The target is a cytochrome b5 heme-binding domain-containing protein.

Target sequence: MADPLASPRPHLQSTKSFDPRTPVALEKPKEDPISYEELQKHDGSDPNHPVWVAVKGTIFDVSRNNAYGQGGNYHVFAGKDPSRALAMSSLKPEDCVPDWSDLEDKHKTVLDEWYTFFSKRYNIVGKVSHEAKL

Starting antibody Fv, numbered sequentially along each chain: VH: QVQLQESGPGLVKPSETLSLTCTVSGFSDSIQFVHWVRQAPGKGLEWLGVIIVGLGTSYNTPFTSRLTISVDTSKNQFSLKLSSVTAADTAVYYCARESNRYLDHWGQGTLVTVSS VL: EIVLTQSPDFQSVTPKEKVTITCRASQSVSNNLHWYQQKPDQSPKLLIKHVSTLASGIPSRFSGSGSGTDFTLTINSLEAEDAATYYCQQGSIGTTTFGQGTKLEIK

Backbone model:
């Protein structure tokens, strides 16, 4: 079995519907400044930490979706701001960086749509800040 | 190159559940979007929904109560289930892959007839 | 919800003529407007992506233009094999809409 999550069946992860037409109860977005170093601690390697993914600098708690955990298909995003990869819909590790500024307008539109997708499904825990002490 | 193949029963009785499978072959190092689209005889294309592998699903509004789209990633096999079918659900059903907001690869389609 | 309205629904055309098909969106779709060709008993085939970019293998007699809400598919010097139904499509993450289709027949 090639499932990196070591779960009994990969399709168990994929049968869950996360449809915005059945709204998720979300907390009020938090604006806490969070360092990139702190974000990186939330990559799923420590089971006592929630798993975080930043999009356009906004940090989302994606813990409810096991795909971001160890061995999951989207673990490459965990503990990072992969905004460039999301703009390109890429799973390549080298694209999992924050800077999308040189991308074409069609990719920037895609990134905004991913931001909306995350906003409907995950709590916002803060924003990446290079000045933050946490 | 990406290829998609639909399969499933061609005949379904009214009130039962229509169940189809789409097998996707070909390597992808991008986020995988698989759509289901149907076409009633003599009619236009009707979007049913999309699964974004590992991230979730989204359904066209008229189908939200009856439609389930899922994937078995070990087989790269996508499923569509449409419950409580009527003759109005008779159509050719397609699966298709999205790339950057357009559907660049389509299966050949499979006709499903809803009849007693 | 975004609605795409094509015009005309049907057109009977003579070979070598120029054919224009329009697609109007109920609200701006930016450059996320794409065109498909569907011949009888076949799957739809991507024709034009992102308004004006021809898909691989599509002859240069096909072109697309427009922006925002108003888009056009043009076939210069129509060939008999172009008899088909044409659809516009827009999409964002999690949703897709098709126009109702335009059927072209050869006189």
């Amino acid at each position: 079995m090639a499932d990196p999550l070591a779960s009994p069946r990969p399709h168990l992860q994929s049968t869950k519907s996360f449809d915005p037409r059945t709204p998720v109860a979300l907390e009020k977005p938090k604006e806490d400044p969070i360092s990139y170093e702190e974000l990186q601690k939330h990559d799923g390697s420590d089971p006592n930490h929630p798993v975080w993914v930043a999009v356009k600098g906004t940090i989302f708690d994606v813990s409810r979706n096991n795909a971001y955990g160890q061995g999951g298909n989207y673990h490459v995003f965990a503990g990072k701001d992969p905004s460039r990869a999301l703009a390109m819909s890429s799973l390549k590790p080298e694209d999992c960086v924050p800077d999308w500024s040189d991308l074409e307008d069609k990719h920037k539109t895609v990134l905004d749509e991913w931001y909306t997708f995350f906003s409907k499904r995950y709590n916002i825990v803060g924003k990446v800040s290079h000045e933050a002490k946490l | 190159q990406v290829q998609l193949q639909e399969s499933g029963p061609g005949l379904v009785k009214p009130s039962e559940t229509l169940s189809l499978t789409c097998t996707v072959s070909g390597f992808s190092d991008s986020i995988q979007f698989v759509h289901w689209v149907r076409q009633a005889p003599g009619k236009g294309l009707e979007w049913l929904g999309v699964i974004i592998v590992g991230l979730g699903t989204s359904y066209n509004t008229p189908f939200t109560s009856r439609l389930t789209i899922s994937v078995d990633t070990s087989k790269n096999q996508f499923s569509l289930k449409l419950s409580s079918v009527t003759a109005a659900d008779t159509a050719v059903y397609y699966c298709a892959r999205e790339s950057n907001r357009y559907l660049d690869h389509w299966g050949q389609g499979t006709l499903v007839t809803v009849s007693s | 919800e975004i609605v795409l309205t094509q015009s005309p629904d049907f057109q009977s055309v003579t070979p070598k003529e120029k054919v224009t098909i329009t697609c109007r969106a109920s609200q701006s779709v930016s450059n996320n407007l794409h065109w498909y060709q569907q011949k009888p008993d076949q799957s739809p085939k991507l024709l034009i992506k992102h308004v004006s970019t021809l898909a691989s293998g599509i002859p240069s007699r096909f072109s697309g233009s427009g922006s925002g809400t108003d888009f056009t598919l043009t076939i210069n010097s129509l060939e008999a094999e172009d008899a088909a139904t044409y659809y516009c499509q827009q999409g964002s993450i999690g949703t897709t809409t098709f126009g109702q289709g335009t059927k072209l027949e050869i006189k």

Every structure and every effect on binding described here comes from computation, with nothing measured in an experiment.

## Round 1: H:I31Q

Glutamine replaces H:Ile31 in CDR-H1 (H: and L: mark the antibody's heavy and light chains; target residues have no prefix). The isoleucine nestles among Tyr74, Phe77, Ser89, Leu91 and Trp114, and its backbone hydrogen-bonds to that of Ser89.

The variant is predicted to bind far worse than the starting design, which remains the reference, meaning the best design so far. The model cannot place the variant reliably, but a polar amide plausibly suits this largely greasy pocket poorly.

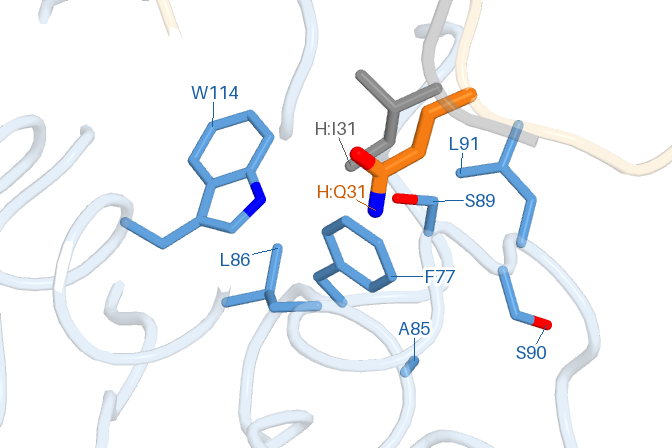
H:I31Q, with the old side chain in gray, the new one in orange, and target residues including Phe77, Leu91 and Trp114 in blue. In every panel, a dashed line is a polar contact in that particular model; a bond that most other predictions lack is treated as absent in the text.

## Round 2: H:I31L + H:S58Q

Leucine takes the place of H:Ile31 in the same pocket, while H:Ser58, a CDR-H2 residue that only grazes Asp19, becomes glutamine.

By the model, this pair is less likely to bind, and it is dropped. No dependable structure emerges. Leucine's different branching may fit less well, but the effects of the two substitutions cannot be separated.

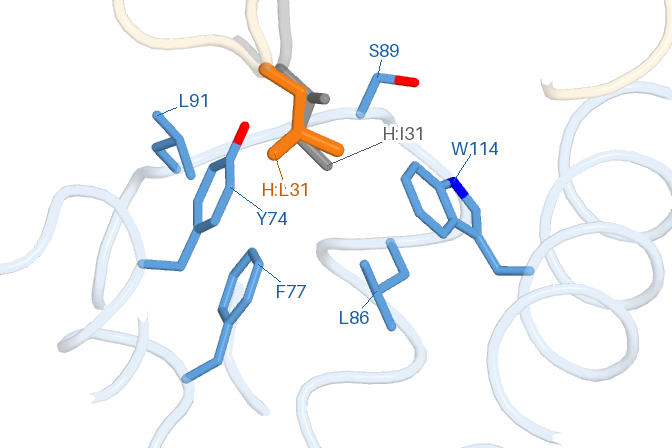
H:I31L among the target's Tyr74, Phe77, Leu91 and Trp114.

## Round 3: H:I31F

Phenylalanine puts an aromatic ring where H:Ile31 meets the rings of Tyr74, Phe77 and Trp114.

Predicted binding is worse than for the reference. The new contacts are uncertain, though the ring may simply be too bulky for the space.

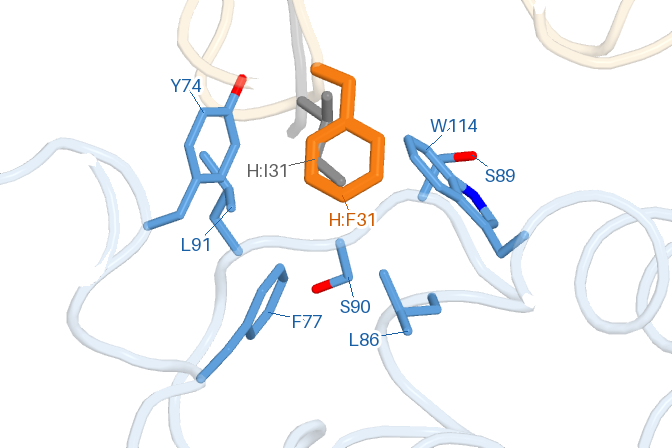
H:I31F beside the target's Tyr74, Phe77 and Trp114.

## Round 4: H:I31V

Valine keeps the branching of H:Ile31 but offers the same pocket one carbon fewer.

This variant is also predicted to bind worse, and its placement is again unresolved. A shorter side chain probably leaves some of the pocket unfilled, suggesting that size matters as well as hydrophobicity.

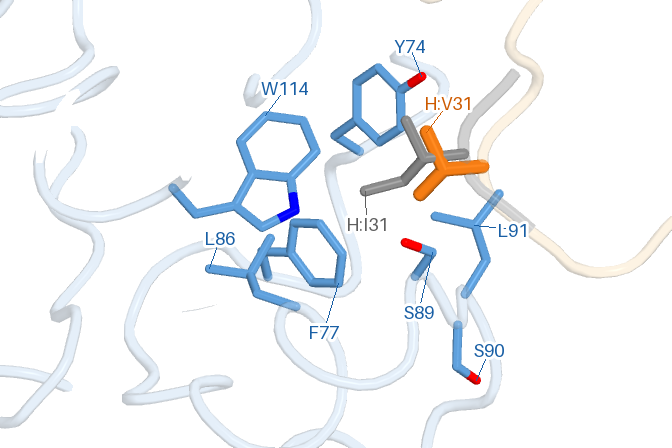
H:I31V with the target's Phe77, Ser89, Leu91 and Trp114.

## Round 5: H:I31E

Glutamate brings a negative charge to the spot where H:Ile31 touches Leu91 and its aromatic neighbors.

The model finds binding far less likely, so isoleucine stays. There is no trustworthy structure to inspect, but burying a charge is generally costly. Both polar replacements fare worse than the hydrophobic ones, as expected of a nonpolar pocket.

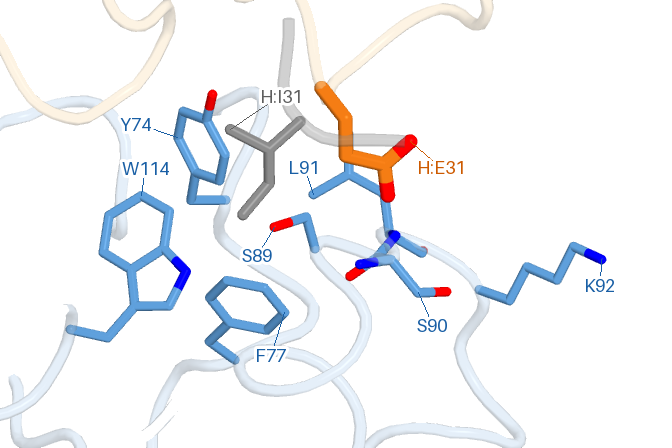
H:I31E laid onto the earlier design's pose, near the target's Tyr74, Phe77, Leu91 and Trp114.

## Round 6: H:N100L

In CDR-H3, H:Asn100 makes only glancing contact with Met88. It becomes leucine, which is similar in size but nonpolar.

The result is predicted to bind far better and becomes the reference. The antibody shifts on the target, and H:Leu100 rests against Met88, His107 and Val110. The likely gain comes from covering a fairly hydrophobic helical surface that the amide left mostly unused.

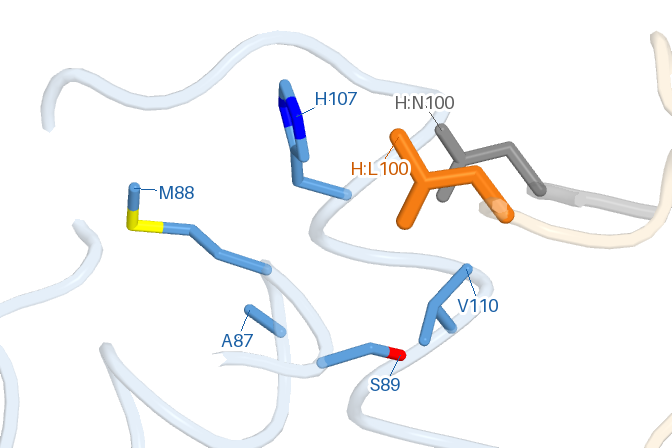
H:N100L facing the target's Met88, His107 and Val110.

## Round 7: H:D29M

Methionine replaces H:Asp29 in CDR-H1, which lies against Lys92 and shares a backbone hydrogen bond with Leu91.

The design is less likely to bind, by the model, and aspartate is kept. Methionine preserves those local contacts, but hydrogen bonds disappear elsewhere, from the backbone of H:Gly54 to Asn65 and between the backbones of H:Thr57 and Phe18. These losses may matter, although the contacts do not explain how methionine causes them.

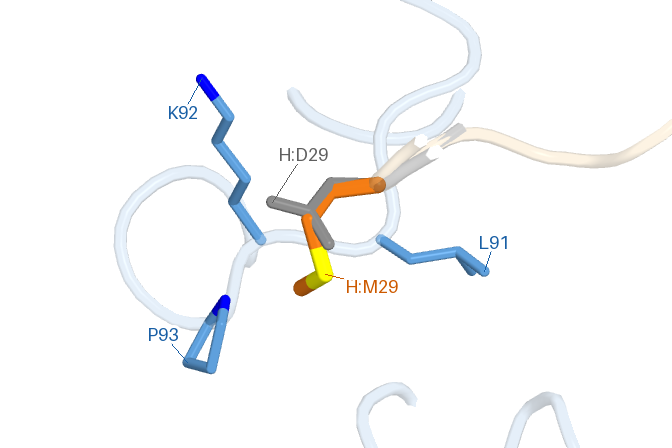
H:D29M next to the target's Leu91, Lys92 and Pro93.

## Round 8: H:L55R

H:Leu55 in CDR-H2 sits in an aromatic cluster formed by Tyr68, Tyr74, Trp114 and Phe117. Arginine makes this side chain longer and positively charged.

The prediction is for far worse binding, and the reference stands. In a shifted complex, arginine touches Phe18, Trp114 and Phe117 and hydrogen-bonds to the Glu113 backbone, but leaves the tyrosines. H:Phe33 loses Trp114, and H:Gly54 and H:Thr57 lose backbone hydrogen bonds. New contacts elsewhere, with Lys106 and Phe18, apparently cannot make up for the disrupted packing.

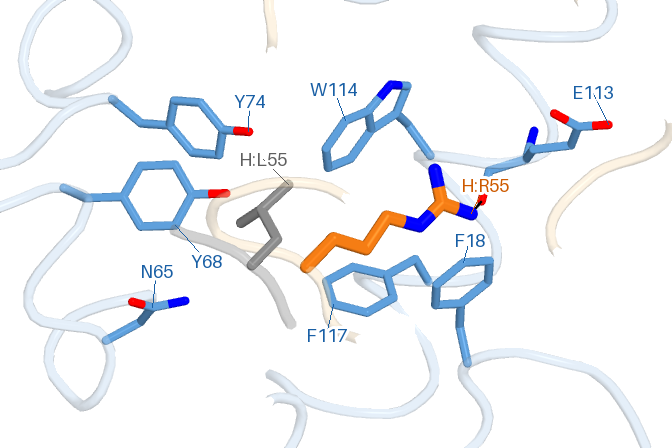
H:L55R amid the target's Phe18, Tyr68, Tyr74, Glu113, Trp114 and Phe117.

## Round 9: H:L55A

Alanine trims H:Leu55 back to a methyl group within that aromatic cluster.

This design too is far less likely to bind, by the model, so leucine is retained. Alanine reaches only Phe117, the antibody moves, and H:Leu100 comes away from Met88 and Val110. Together with the arginine result, this suggests that the cluster needs nonpolar bulk to seat the antibody.

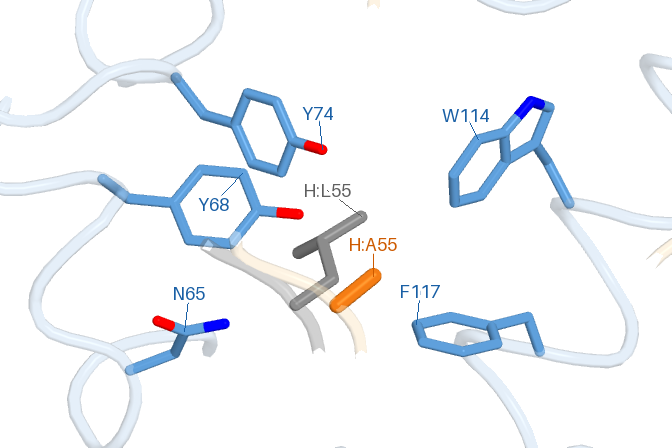
H:L55A with the target's Tyr68, Tyr74, Trp114 and Phe117.

## Round 10: L:I93L

In CDR-L3, L:Ile93 leans on Glu113, Trp114 and Phe117, with a hydrogen bond from its backbone to Glu113. Leucine moves its branch point one carbon outward.

The variant is predicted to bind better, and L:I93L joins H:N100L in the reference. Leucine keeps the existing contacts and also reaches Phe18, so a broader hydrophobic fit is the probable reason.

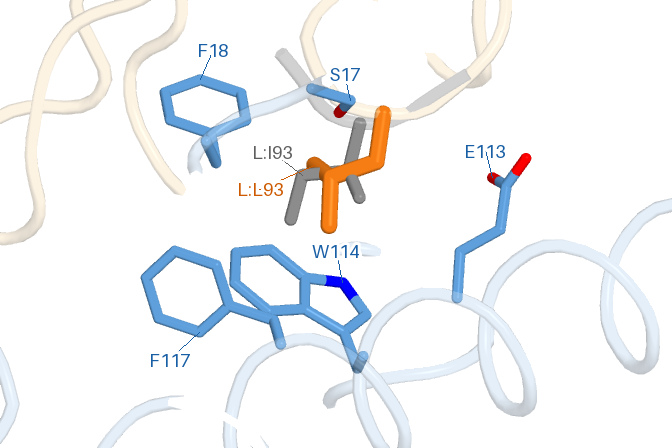
L:I93L alongside the target's Phe18, Glu113, Trp114 and Phe117.

## Round 11: H:S58I

H:Ser58, which now rests against Phe18, is exchanged for the larger, hydrophobic isoleucine.

Modelled binding gets worse, and serine stays. Isoleucine contacts Phe117 instead as the antibody repositions. H:Tyr59 and H:Leu67 pick up Arg21, but H:Val50 and H:Ile52 lose Phe18, and H:Leu100 loses Met88. The added bulk seems to disturb more useful packing than it creates.

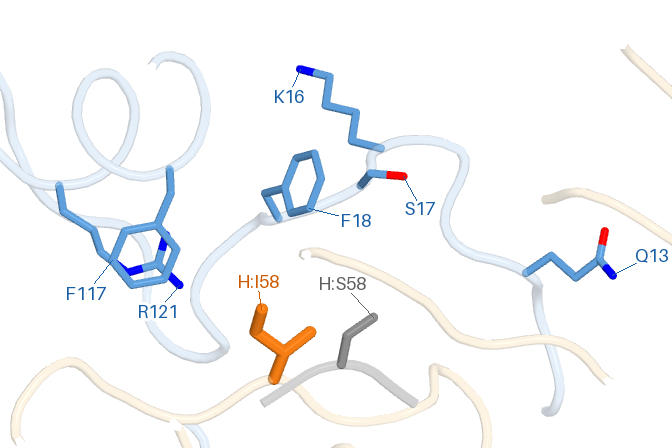
H:S58I near the target's Phe18, Phe117 and Arg121.

## Round 12: H:S30Y

Tyrosine replaces H:Ser30, a CDR-H1 residue that just brushes Ser89, Ser90 and Leu91.

Predicted binding is about the same, leaving the reference unchanged. The tyrosine lies along Ser89, Ser90 and Lys92, but covering this polar stretch of loop may offer little net reward.

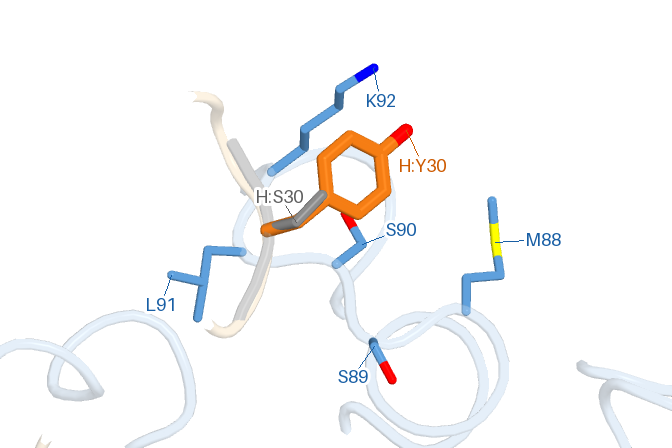
H:S30Y by the target's Ser89, Ser90, Leu91 and Lys92.

## Round 13: H:L100F

H:Leu100, in contact with Met88, His107 and Val110, grows into phenylalanine.

The model makes this variant less likely to bind, and leucine carries forward. The ring keeps Met88 and His107 but misses Val110. Since leucine also outperforms asparagine, the patch appears to prefer a nonpolar side chain of moderate size.

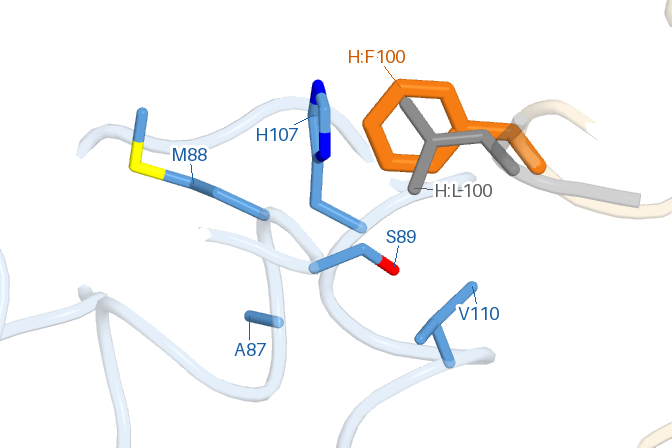
H:L100F opposite the target's Met88, His107 and Val110.

## Round 14: H:G56E + H:S99Y

H:Gly56 in CDR-H2, which scarcely meets Phe18, becomes glutamate. H:Ser99 in CDR-H3, which has no consistent target contact, becomes tyrosine.

With both substitutions the design is predicted to bind better, and it becomes the reference. H:Glu56 lies against Phe18, Phe117 and Arg121, forming a salt bridge with the arginine. H:Tyr99 touches Ser89 and hydrogen-bonds to the Met88 backbone. As the complex adjusts, H:Thr57 gains a hydrogen bond to Arg21 and H:Val50 loses Phe18. Either new side chain could account for the gain, as neither is tested alone.

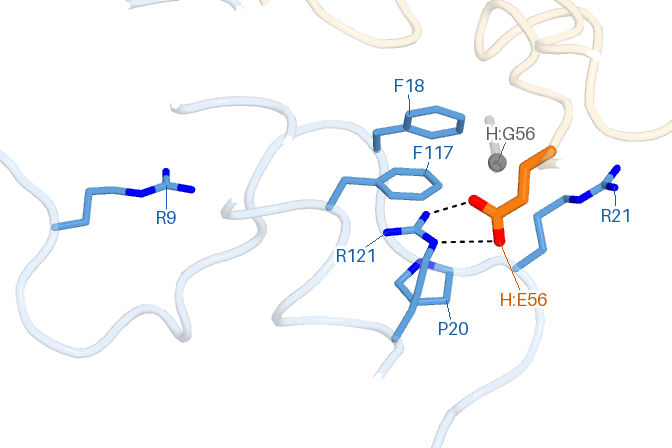
H:G56E with the target's Phe18, Arg21, Phe117 and Arg121.

## Round 15: H:D29G

Glycine removes the side chain of H:Asp29, which in the current reference forms a salt bridge with Lys92 while its backbone bonds to Leu91.

By the model, binding is about as likely as before, and the reference is kept. The backbone hydrogen bond survives, though the Lys92 contact goes and H:Ile31 loses Phe77. The salt bridge thus seems dispensable, and methionine's earlier penalty may reflect its bulk more than the missing charge.

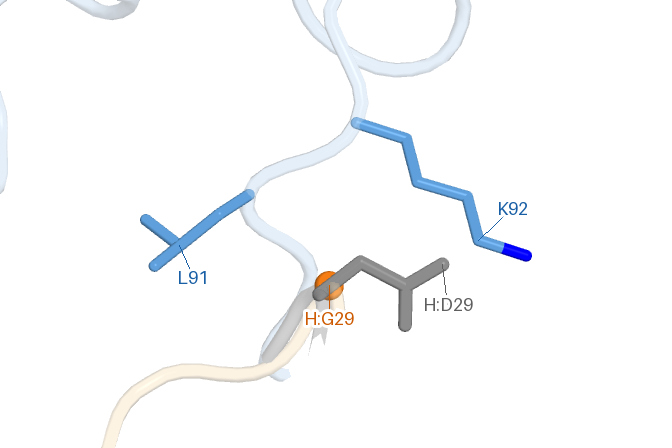
H:D29G beside the target's Leu91 and Lys92.

## The final design and what the target wants

The best design is that of round 14, carrying H:G56E + H:S99Y + H:N100L + L:I93L. It is predicted to bind far better than the start, with a confidently modelled interface.

Final sequence: VH: QVQLQESGPGLVKPSETLSLTCTVSGFSDSIQFVHWVRQAPGKGLEWLGVIIVGLETSYNTPFTSRLTISVDTSKNQFSLKLSSVTAADTAVYYCAREYLRYLDHWGQGTLVTVSS VL: EIVLTQSPDFQSVTPKEKVTITCRASQSVSNNLHWYQQKPDQSPKLLIKHVSTLASGIPSRFSGSGSGTDFTLTINSLEAEDAATYYCQQGSLGTTTFGQGTKLEIK

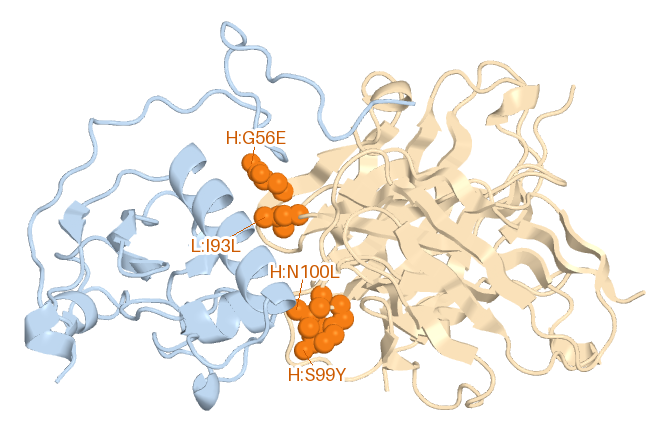
The whole final complex, with the target in pale blue, the binder in pale orange and the side chains that differ from the start as orange spheres.

The predictions favor medium-sized, branched hydrophobic side chains at the heart of this interface: isoleucine at H:31 in the pocket lined by Phe77 and Leu91, leucines at H:55 and L:93 against Trp114 and Phe117, and leucine at H:100 over Met88 and His107. Around that core, they favor the combination of glutamate at H:56, facing Arg121, and tyrosine at H:99, reaching the Met88 backbone. Tyrosine at H:30 and glycine at H:29 make little computed difference.

The changes to avoid most, by the model, are polar or charged residues at H:31 and a charged or tiny one at H:55. Shortening H:31 is also disfavored, as is extra hydrophobic bulk at H:29, H:31, H:58 or H:100. This target appears to reward a nonpolar side chain only when its size and shape match the site.